# A nanobody against a Flavobacteriaceae glyoxylase family protein

The target was a glyoxylase family protein from Flavobacteriaceae.

Target sequence: MIKRDTVMRVGRPTDHLEEITKMYVEGLGFEVIGGFDGHSNFSGRMVGHPKHHYHLEFTTHTNEKAGRAPSLENLLIFYVSNETEYKNAISRISNSGFKKVKSFNPYWEGGAQTFEDLDGYRVVINNGESPF

Starting nanobody, numbered sequentially: QVQLQESGGGLVQAGESLRLSCAASGGTFNIFLMGWFRQAPGKEREFVASILSNGTAFYAMDFVKGRFTISRDNSKNTLYLQMNSLKPEDTAVYYCAALKKYGGEVVLAEDRYWGQGTQVTVSS

Here is the predicted structure of the unmutated complex.
Amino acid sequence: MIKRDTVMRVGRPTDHLEEITKMYVEGLGFEVIGGFDGHSNFSGRMVGHPKHHYHLEFTTHTNEKAGRAPSLENLLIFYVSNETEYKNAISRISNSGFKKVKSFNPYWEGGAQTFEDLDGYRVVINNGESPF
Amino acid sequence: QVQLQESGGGLVQAGESLRLSCAASGGTFNIFLMGWFRQAPGKEREFVASILSNGTAFYAMDFVKGRFTISRDNSKNTLYLQMNSLKPEDTAVYYCAALKKYGGEVVLAEDRYWGQGTQVTVSS
Repeated sequence: MIKRDTVMRVGRPTDHLEEITKMYVEGLGFEVIGGFDGHSNFSGRMVGHPKHHYHLEFTTHTNEKAGRAPSLENLLIFYVSNETEYKNAISRISNSGFKKVKSFNPYWEGGAQTFEDLDGYRVVINNGESPF
Repeated sequence: QVQLQESGGGLVQAGESLRLSCAASGGTFNIFLMGWFRQAPGKEREFVASILSNGTAFYAMDFVKGRFTISRDNSKNTLYLQMNSLKPEDTAVYYCAALKKYGGEVVLAEDRYWGQGTQVTVSS
């Protein structure tokens, strides 16, 4: 059963393993919390906060290209309701290689900003509480 | 068991530099990730920088990245932190940490090994 305390990992493929990892560490304030090299032709980096309920994993394959994000709607959405922390989050992500973009879904144009990583995947920083 | 021993802390004036060292001993040296953390009085321990065995470095903040440089010497199992242009807000106990490679996947951060810490004090 997926329960309240079940940890979620979000997997993302990349052809730029170290570069994408640096973007998320610097841009979102994560740390590298794990990784591996050359396991069954994969290398991986996990980023997040230790013992948190979620983290990201970036993987690269020796022989297969990951390509770019398949859609403009593959989003990670972070709710940062504190105004000072919101402004700091925007500043950090803006200075870490992410490109600010117009959201494909207009819902995210109000009270939020959308950023695209080097692989075309998108992050939304929302200045509100999670609705759930 | 891995044992980590920090050295190189001390009292310095703002604008000066320090180099911290962390010697690893006492176990297998299959260390995947080493890092520096710091804890200022009354605050939680925070990530400063980490480095993979292949030499790839990661930094917590832009101002730290521009002033601090992490490095490691795998032949000596020693981690370094070069801290330049020190500011009073860098005053903290600095801790070395190591994460061992575990099978085909690194075990998450609760299995990290920690040093005892070294005090860095930067006066204005």

Every structure here was modeled, and every effect on binding is a prediction rather than a measurement.

## The CDR loops and the target strand around G35

Round 1 changed S to W at position 53 in CDR2 and V to A at position 107 in CDR3, and was predicted to boost binding. S53 had no stable partner, whereas W53 lay against target D37 and hydrogen-bonded to it. V107 had only grazed target I33, but A107 paired backbones with target G35, as did binder A109 with target I33. Framework M61 also met target R92. A smaller side chain may have let CDR3 settle against the strand. This became the parent sequence.

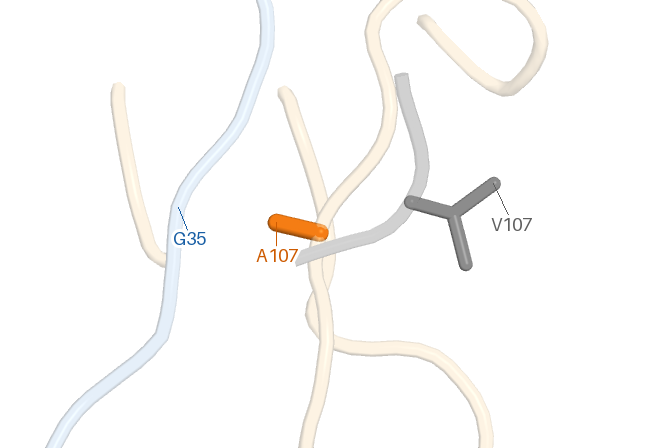
V to A at position 107 near target G35, with the old binder laid onto the new pose (old side chain gray, new orange, target blue). The close-ups each come from a single predicted structure, whose polar contacts are dashed; only those that persist from model to model count as bonds in the text.

Round 2 tried F to Q at position 32, N to D at 54, F to Y at 58 and A to T at 107. The predicted effect was strongly negative, and no reliable pose emerged. In the parent sequence, CDR1's F32 had rested on target G35 and R45, F58 had covered target T21, K22, V25 and V32, and N54 had hydrogen-bonded to target E18. Lost aromatic packing and an aspartate facing a glutamate were plausible causes.

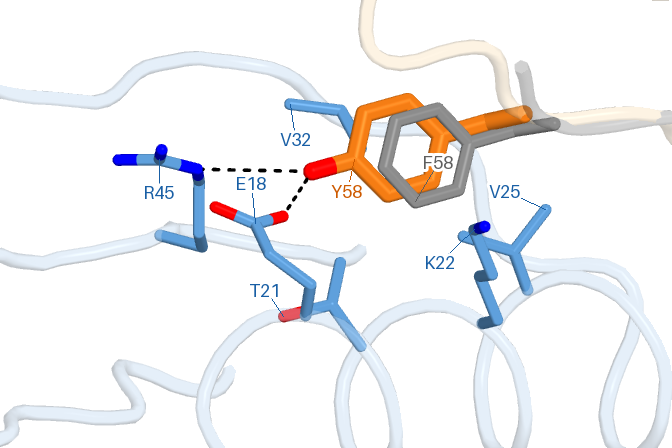
F to Y at position 58, with target T21, K22, V25 and V32.

Round 3, with V to T at position 106, E to R at 110 and R to F at 112, was predicted to diminish binding. T106 brushed target G35 and F36 as valine had, and position 110 lost a faint contact with target K51. The likelier cost was the salt bridge from R112 to target E31, which phenylalanine could not form.

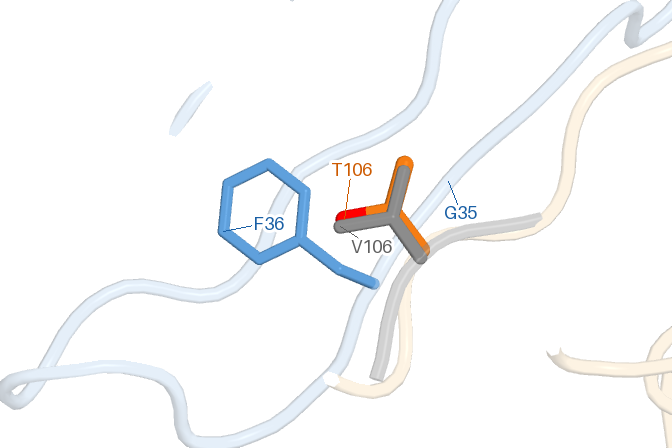
V to T at position 106, beside target G35 and F36.

Round 4 combined F to W at position 32, L to V at 99, G to D at 104 and E to G at 105, and the predicted effect was positive. W32 kept the contacts with target G35 and R45, spread onto V32 and G34, and hydrogen-bonded to D37. Glycines leave a strand's backbone exposed, which probably suited the flat indole. In CDR3, V99 lost light contacts, D104 grazed target H39, and G105 removed an acid from near target D37. Binder T56 also gained contact with target E18. All four substitutions were carried forward, their separate contributions unresolved.

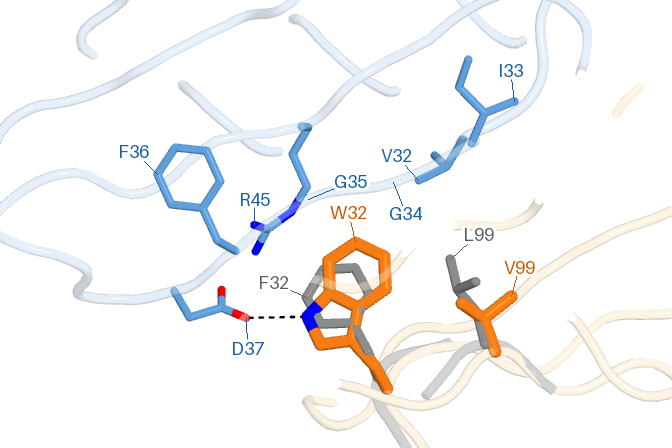
F to W at position 32 and L to V at 99, with target V32 through D37 and R45.

Round 5 introduced W to H at position 32, Y to N at 59, G to M at 105 and A to V at 109, and was predicted to diminish binding sharply. The nanobody could not be placed with confidence, so the cause was uncertain, though histidine would be expected to cover less of the strand than tryptophan.

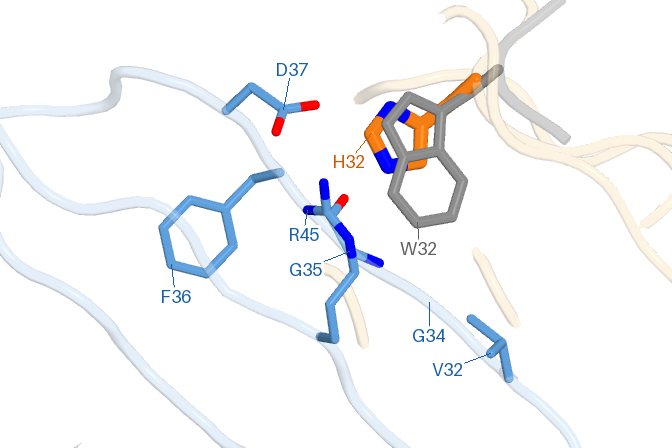
W to H at position 32, with target V32, G34, G35, D37 and R45.

For round 6, W to R at position 53 and Y to F at 59, the predicted effect was negative. Arginine might seem a natural partner for target D37, but it made no lasting contact, and the indole's packing and hydrogen bond were gone. Position 59 still skimmed target V25 and E26, and a new backbone hydrogen bond from binder D104 to target H39 apparently did not compensate.

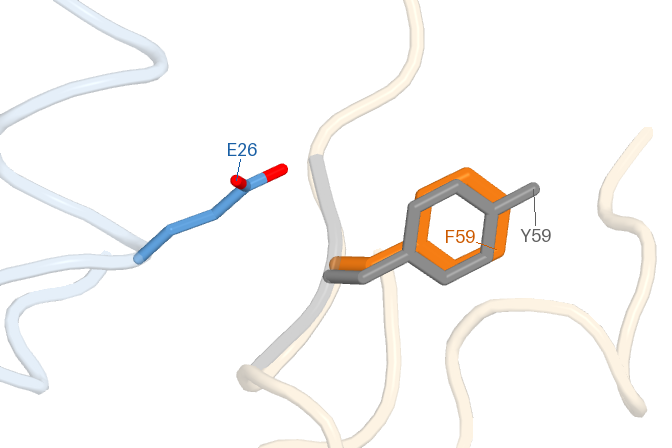
Y to F at position 59, near target E26.

## CDR3 beside target I33 and P50

Round 7 made K to A at position 101, Y to G at 102 and A to V at 109, which together were predicted to boost binding. V109 retained alanine's backbone hydrogen bond and packing with target I33 and also reached P50, a good nonpolar match. Positions 101 and 102 had no stable target contact before or after, so contacts could not explain any part they played. This became the parent sequence.

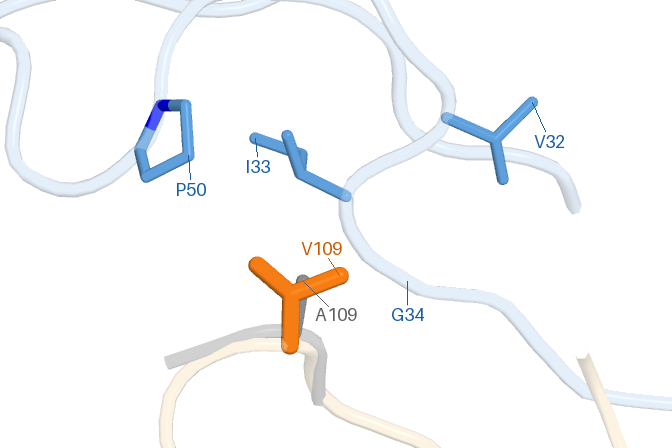
A to V at position 109, with target I33 and P50.

Round 8 paired A to F at position 107 with V to A at 109, and the predicted effect was strongly negative. Both backbone hydrogen bonds survived, and F107 added contacts with target V32, G34 and G35, while A109 lost target P50. The new ring may have competed for surface used by binder W32, although its effect could not be separated from the reversion's.

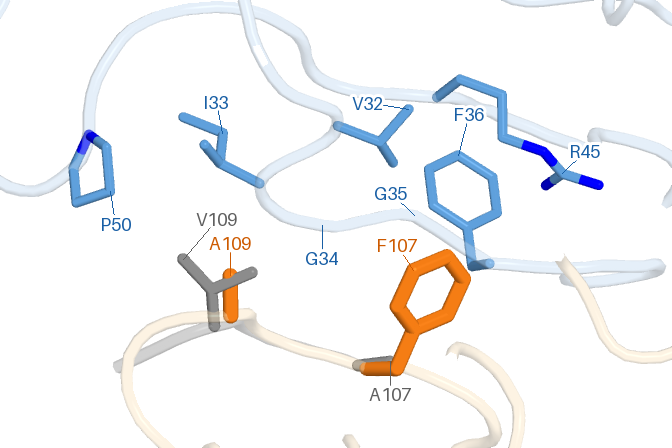
A to F at position 107 and V to A at 109, with target V32 through F36, R45 and P50.

## The target helix around E18 and the neighboring strand

Round 9 brought N to K at position 54, Y to K at 59 and R to Y at 112, and was predicted to diminish binding greatly. There was no trustworthy pose to inspect, but the substitutions removed the side chains that had hydrogen-bonded to target E18 and formed the salt bridge with target E31.

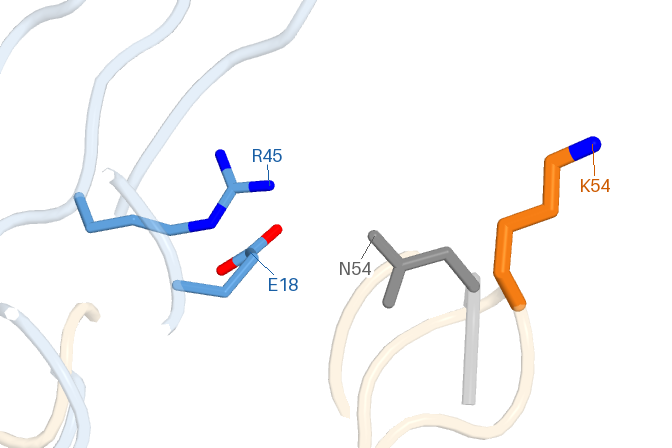
N to K at position 54, laid onto the earlier design's pose, with target E18 and R45.

Round 10 tested L to F at position 33, F to L at 58, Y to F at 59 and V to I at 109, with a large negative predicted effect. In CDR1, F33 only grazed target V32, where leucine had sat snugly. L58 lost target T21, and framework F37 came away from target E31. Contacts at 59 and 109 were unchanged, which pointed toward the other two substitutions.

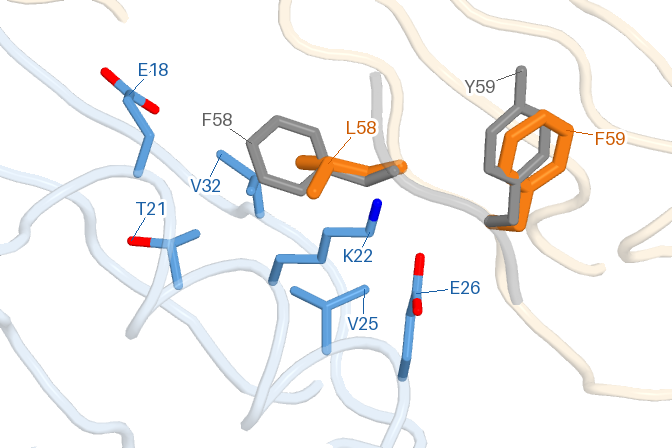
F to L at position 58 and Y to F at 59, with target T21, K22, V25, E26 and V32.

Round 11 repeated L to F at position 33, now with F to W at 58, and was predicted to diminish binding markedly. F33 again made little contact with target V32, and W58 lost target V25. Binder F37, L52 and N54 lost their contacts with target E31, R45 and E18, respectively, suggesting that the added bulk disturbed a close fit.

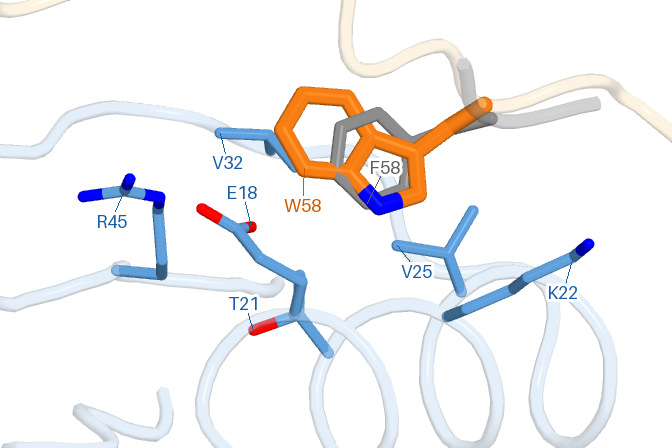
F to W at position 58, with target T21, K22, V25 and V32.

In round 12, N to L at position 54 and G to Y at 105 had a negative predicted effect. Y105 leaned on target H39, but leucine could not replace the hydrogen bond to target E18, and binder W53 lost its packing against target D37. Those losses seemed to outweigh the gain.

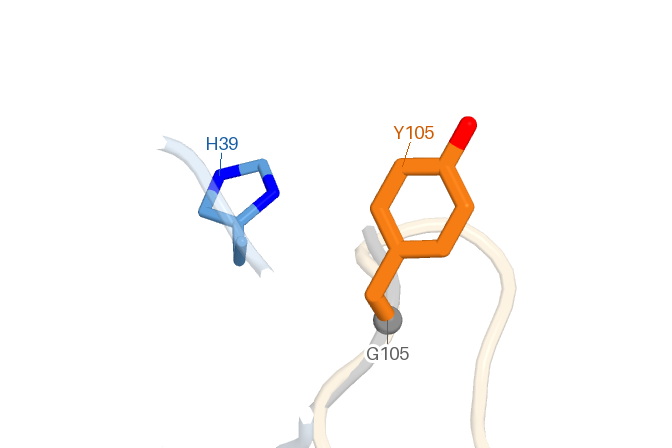
G to Y at position 105, beside target H39.

Round 13, L to I at position 33 with F to L at 58, was predicted to diminish binding sharply. The pose moved, position 33 traded target V32 for G34, and L58 lost target V25. Binder L52 and W53 found new strand contacts, but W32 left target V32, G34 and G35. Since both substitutions stayed hydrophobic, shape probably mattered here.

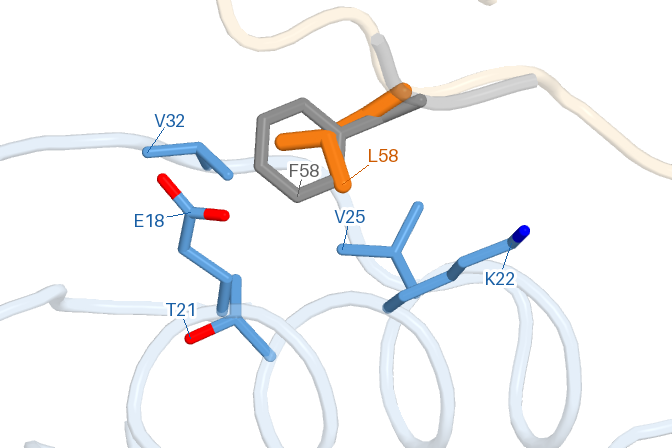
F to L at position 58, with target T21, K22, V25 and V32.

## The strand edge and its CDR2 flank

Round 14 changed T to V at position 56, A to I at 107 and R to I at 112, and the predicted effect was strongly negative. V56 still touched target E18, and I107 kept its backbone bond to target G35. However, the salt bridge to target E31 disappeared, as in round 3, along with binder N54's hydrogen bond to target E18. These polar losses were a likely cost.

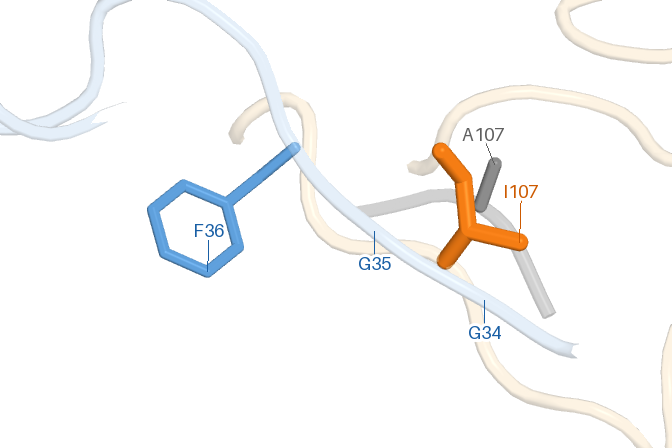
A to I at position 107, with target G34, G35 and F36.

Round 15 combined L to I at position 52, T to N at 56, D to Y at 104 and V to G at 109, and was predicted to diminish binding greatly. I52 still met target R45, N56 added a hydrogen bond to target E18, and Y104 contacted target H39 without the earlier backbone bond. The nanobody repositioned, G109 lost target I33 and P50, and binder G102 replaced A107 as the backbone partner of target G35. A flexible glycine may have released the CDR3 pairing.

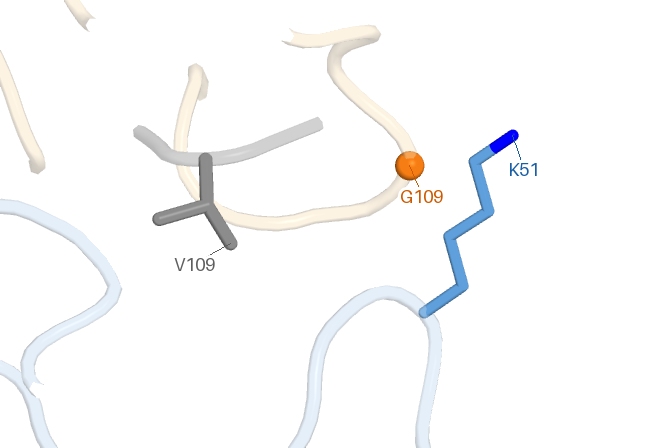
V to G at position 109 with target K51, the old binder laid onto the new pose.

Round 16, W to N at position 32 and Y to H at 59, had a strongly negative predicted effect. H59 remained peripheral, while N32 held none of the indole's contacts. In the altered pose, binder L33 and W53 gained strand contacts, but the hydrogen bonds from binder N54, A107 and V109 were lost. W32 may therefore have helped orient the whole interface.

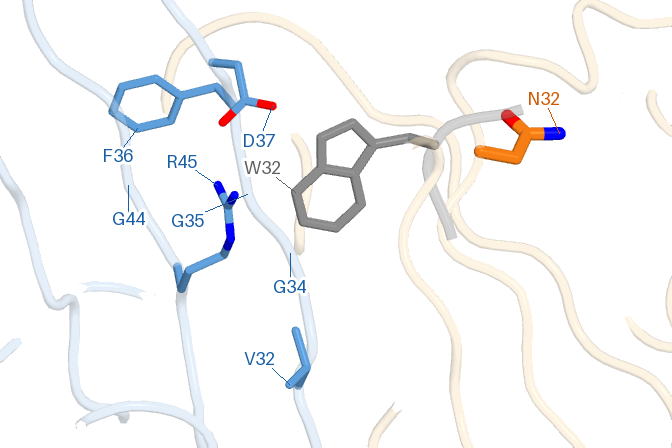
W to N at position 32, with target V32, G34, G35, D37 and R45.

## The whole interface

The best design was the parent sequence from round 7, carrying the substitutions of rounds 1, 4 and 7. It was predicted to bind far better than the starting nanobody, with a confidently modeled interface.

Final sequence: QVQLQESGGGLVQAGESLRLSCAASGGTFNIWLMGWFRQAPGKEREFVASILWNGTAFYAMDFVKGRFTISRDNSKNTLYLQMNSLKPEDTAVYYCAAVKAGGDGVALVEDRYWGQGTQVTVSS

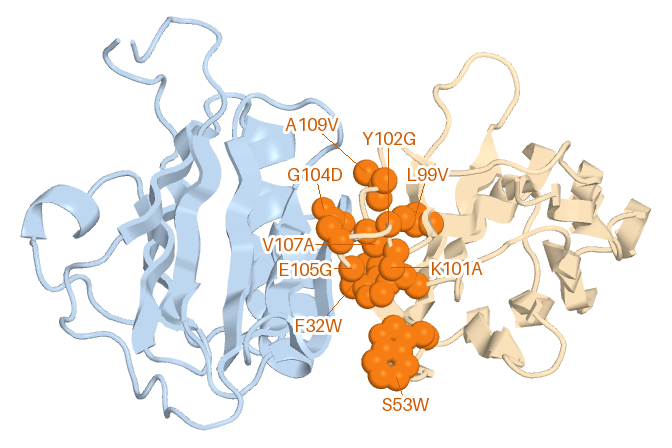
The final complex, with the target pale blue, the binder pale orange and side chains that differ from the start as orange spheres.

The predictions favored a binder that covered the target's glycine-containing strand and paired with its backbone. That meant tryptophans at 32 and 53, both hydrogen-bonding to target D37, a small alanine at 107 opposite target G35, and a valine at 109 against target I33 and P50. Binder L33 on target V32 and F58 against the helix supplied closely fitted hydrophobic contacts. Around them, binder N54, K65 and R112 gave target E18, E26 and E31 their polar or positively charged partners.

Because substitutions always came in groups, these preferences remain inferences. The predictions disfavored designs that shrank position 32, replaced W53, reshaped 33 and 58, enlarged 107, put glycine at 109, or gave up the polar contacts at 54 and 112, even when new contacts appeared elsewhere.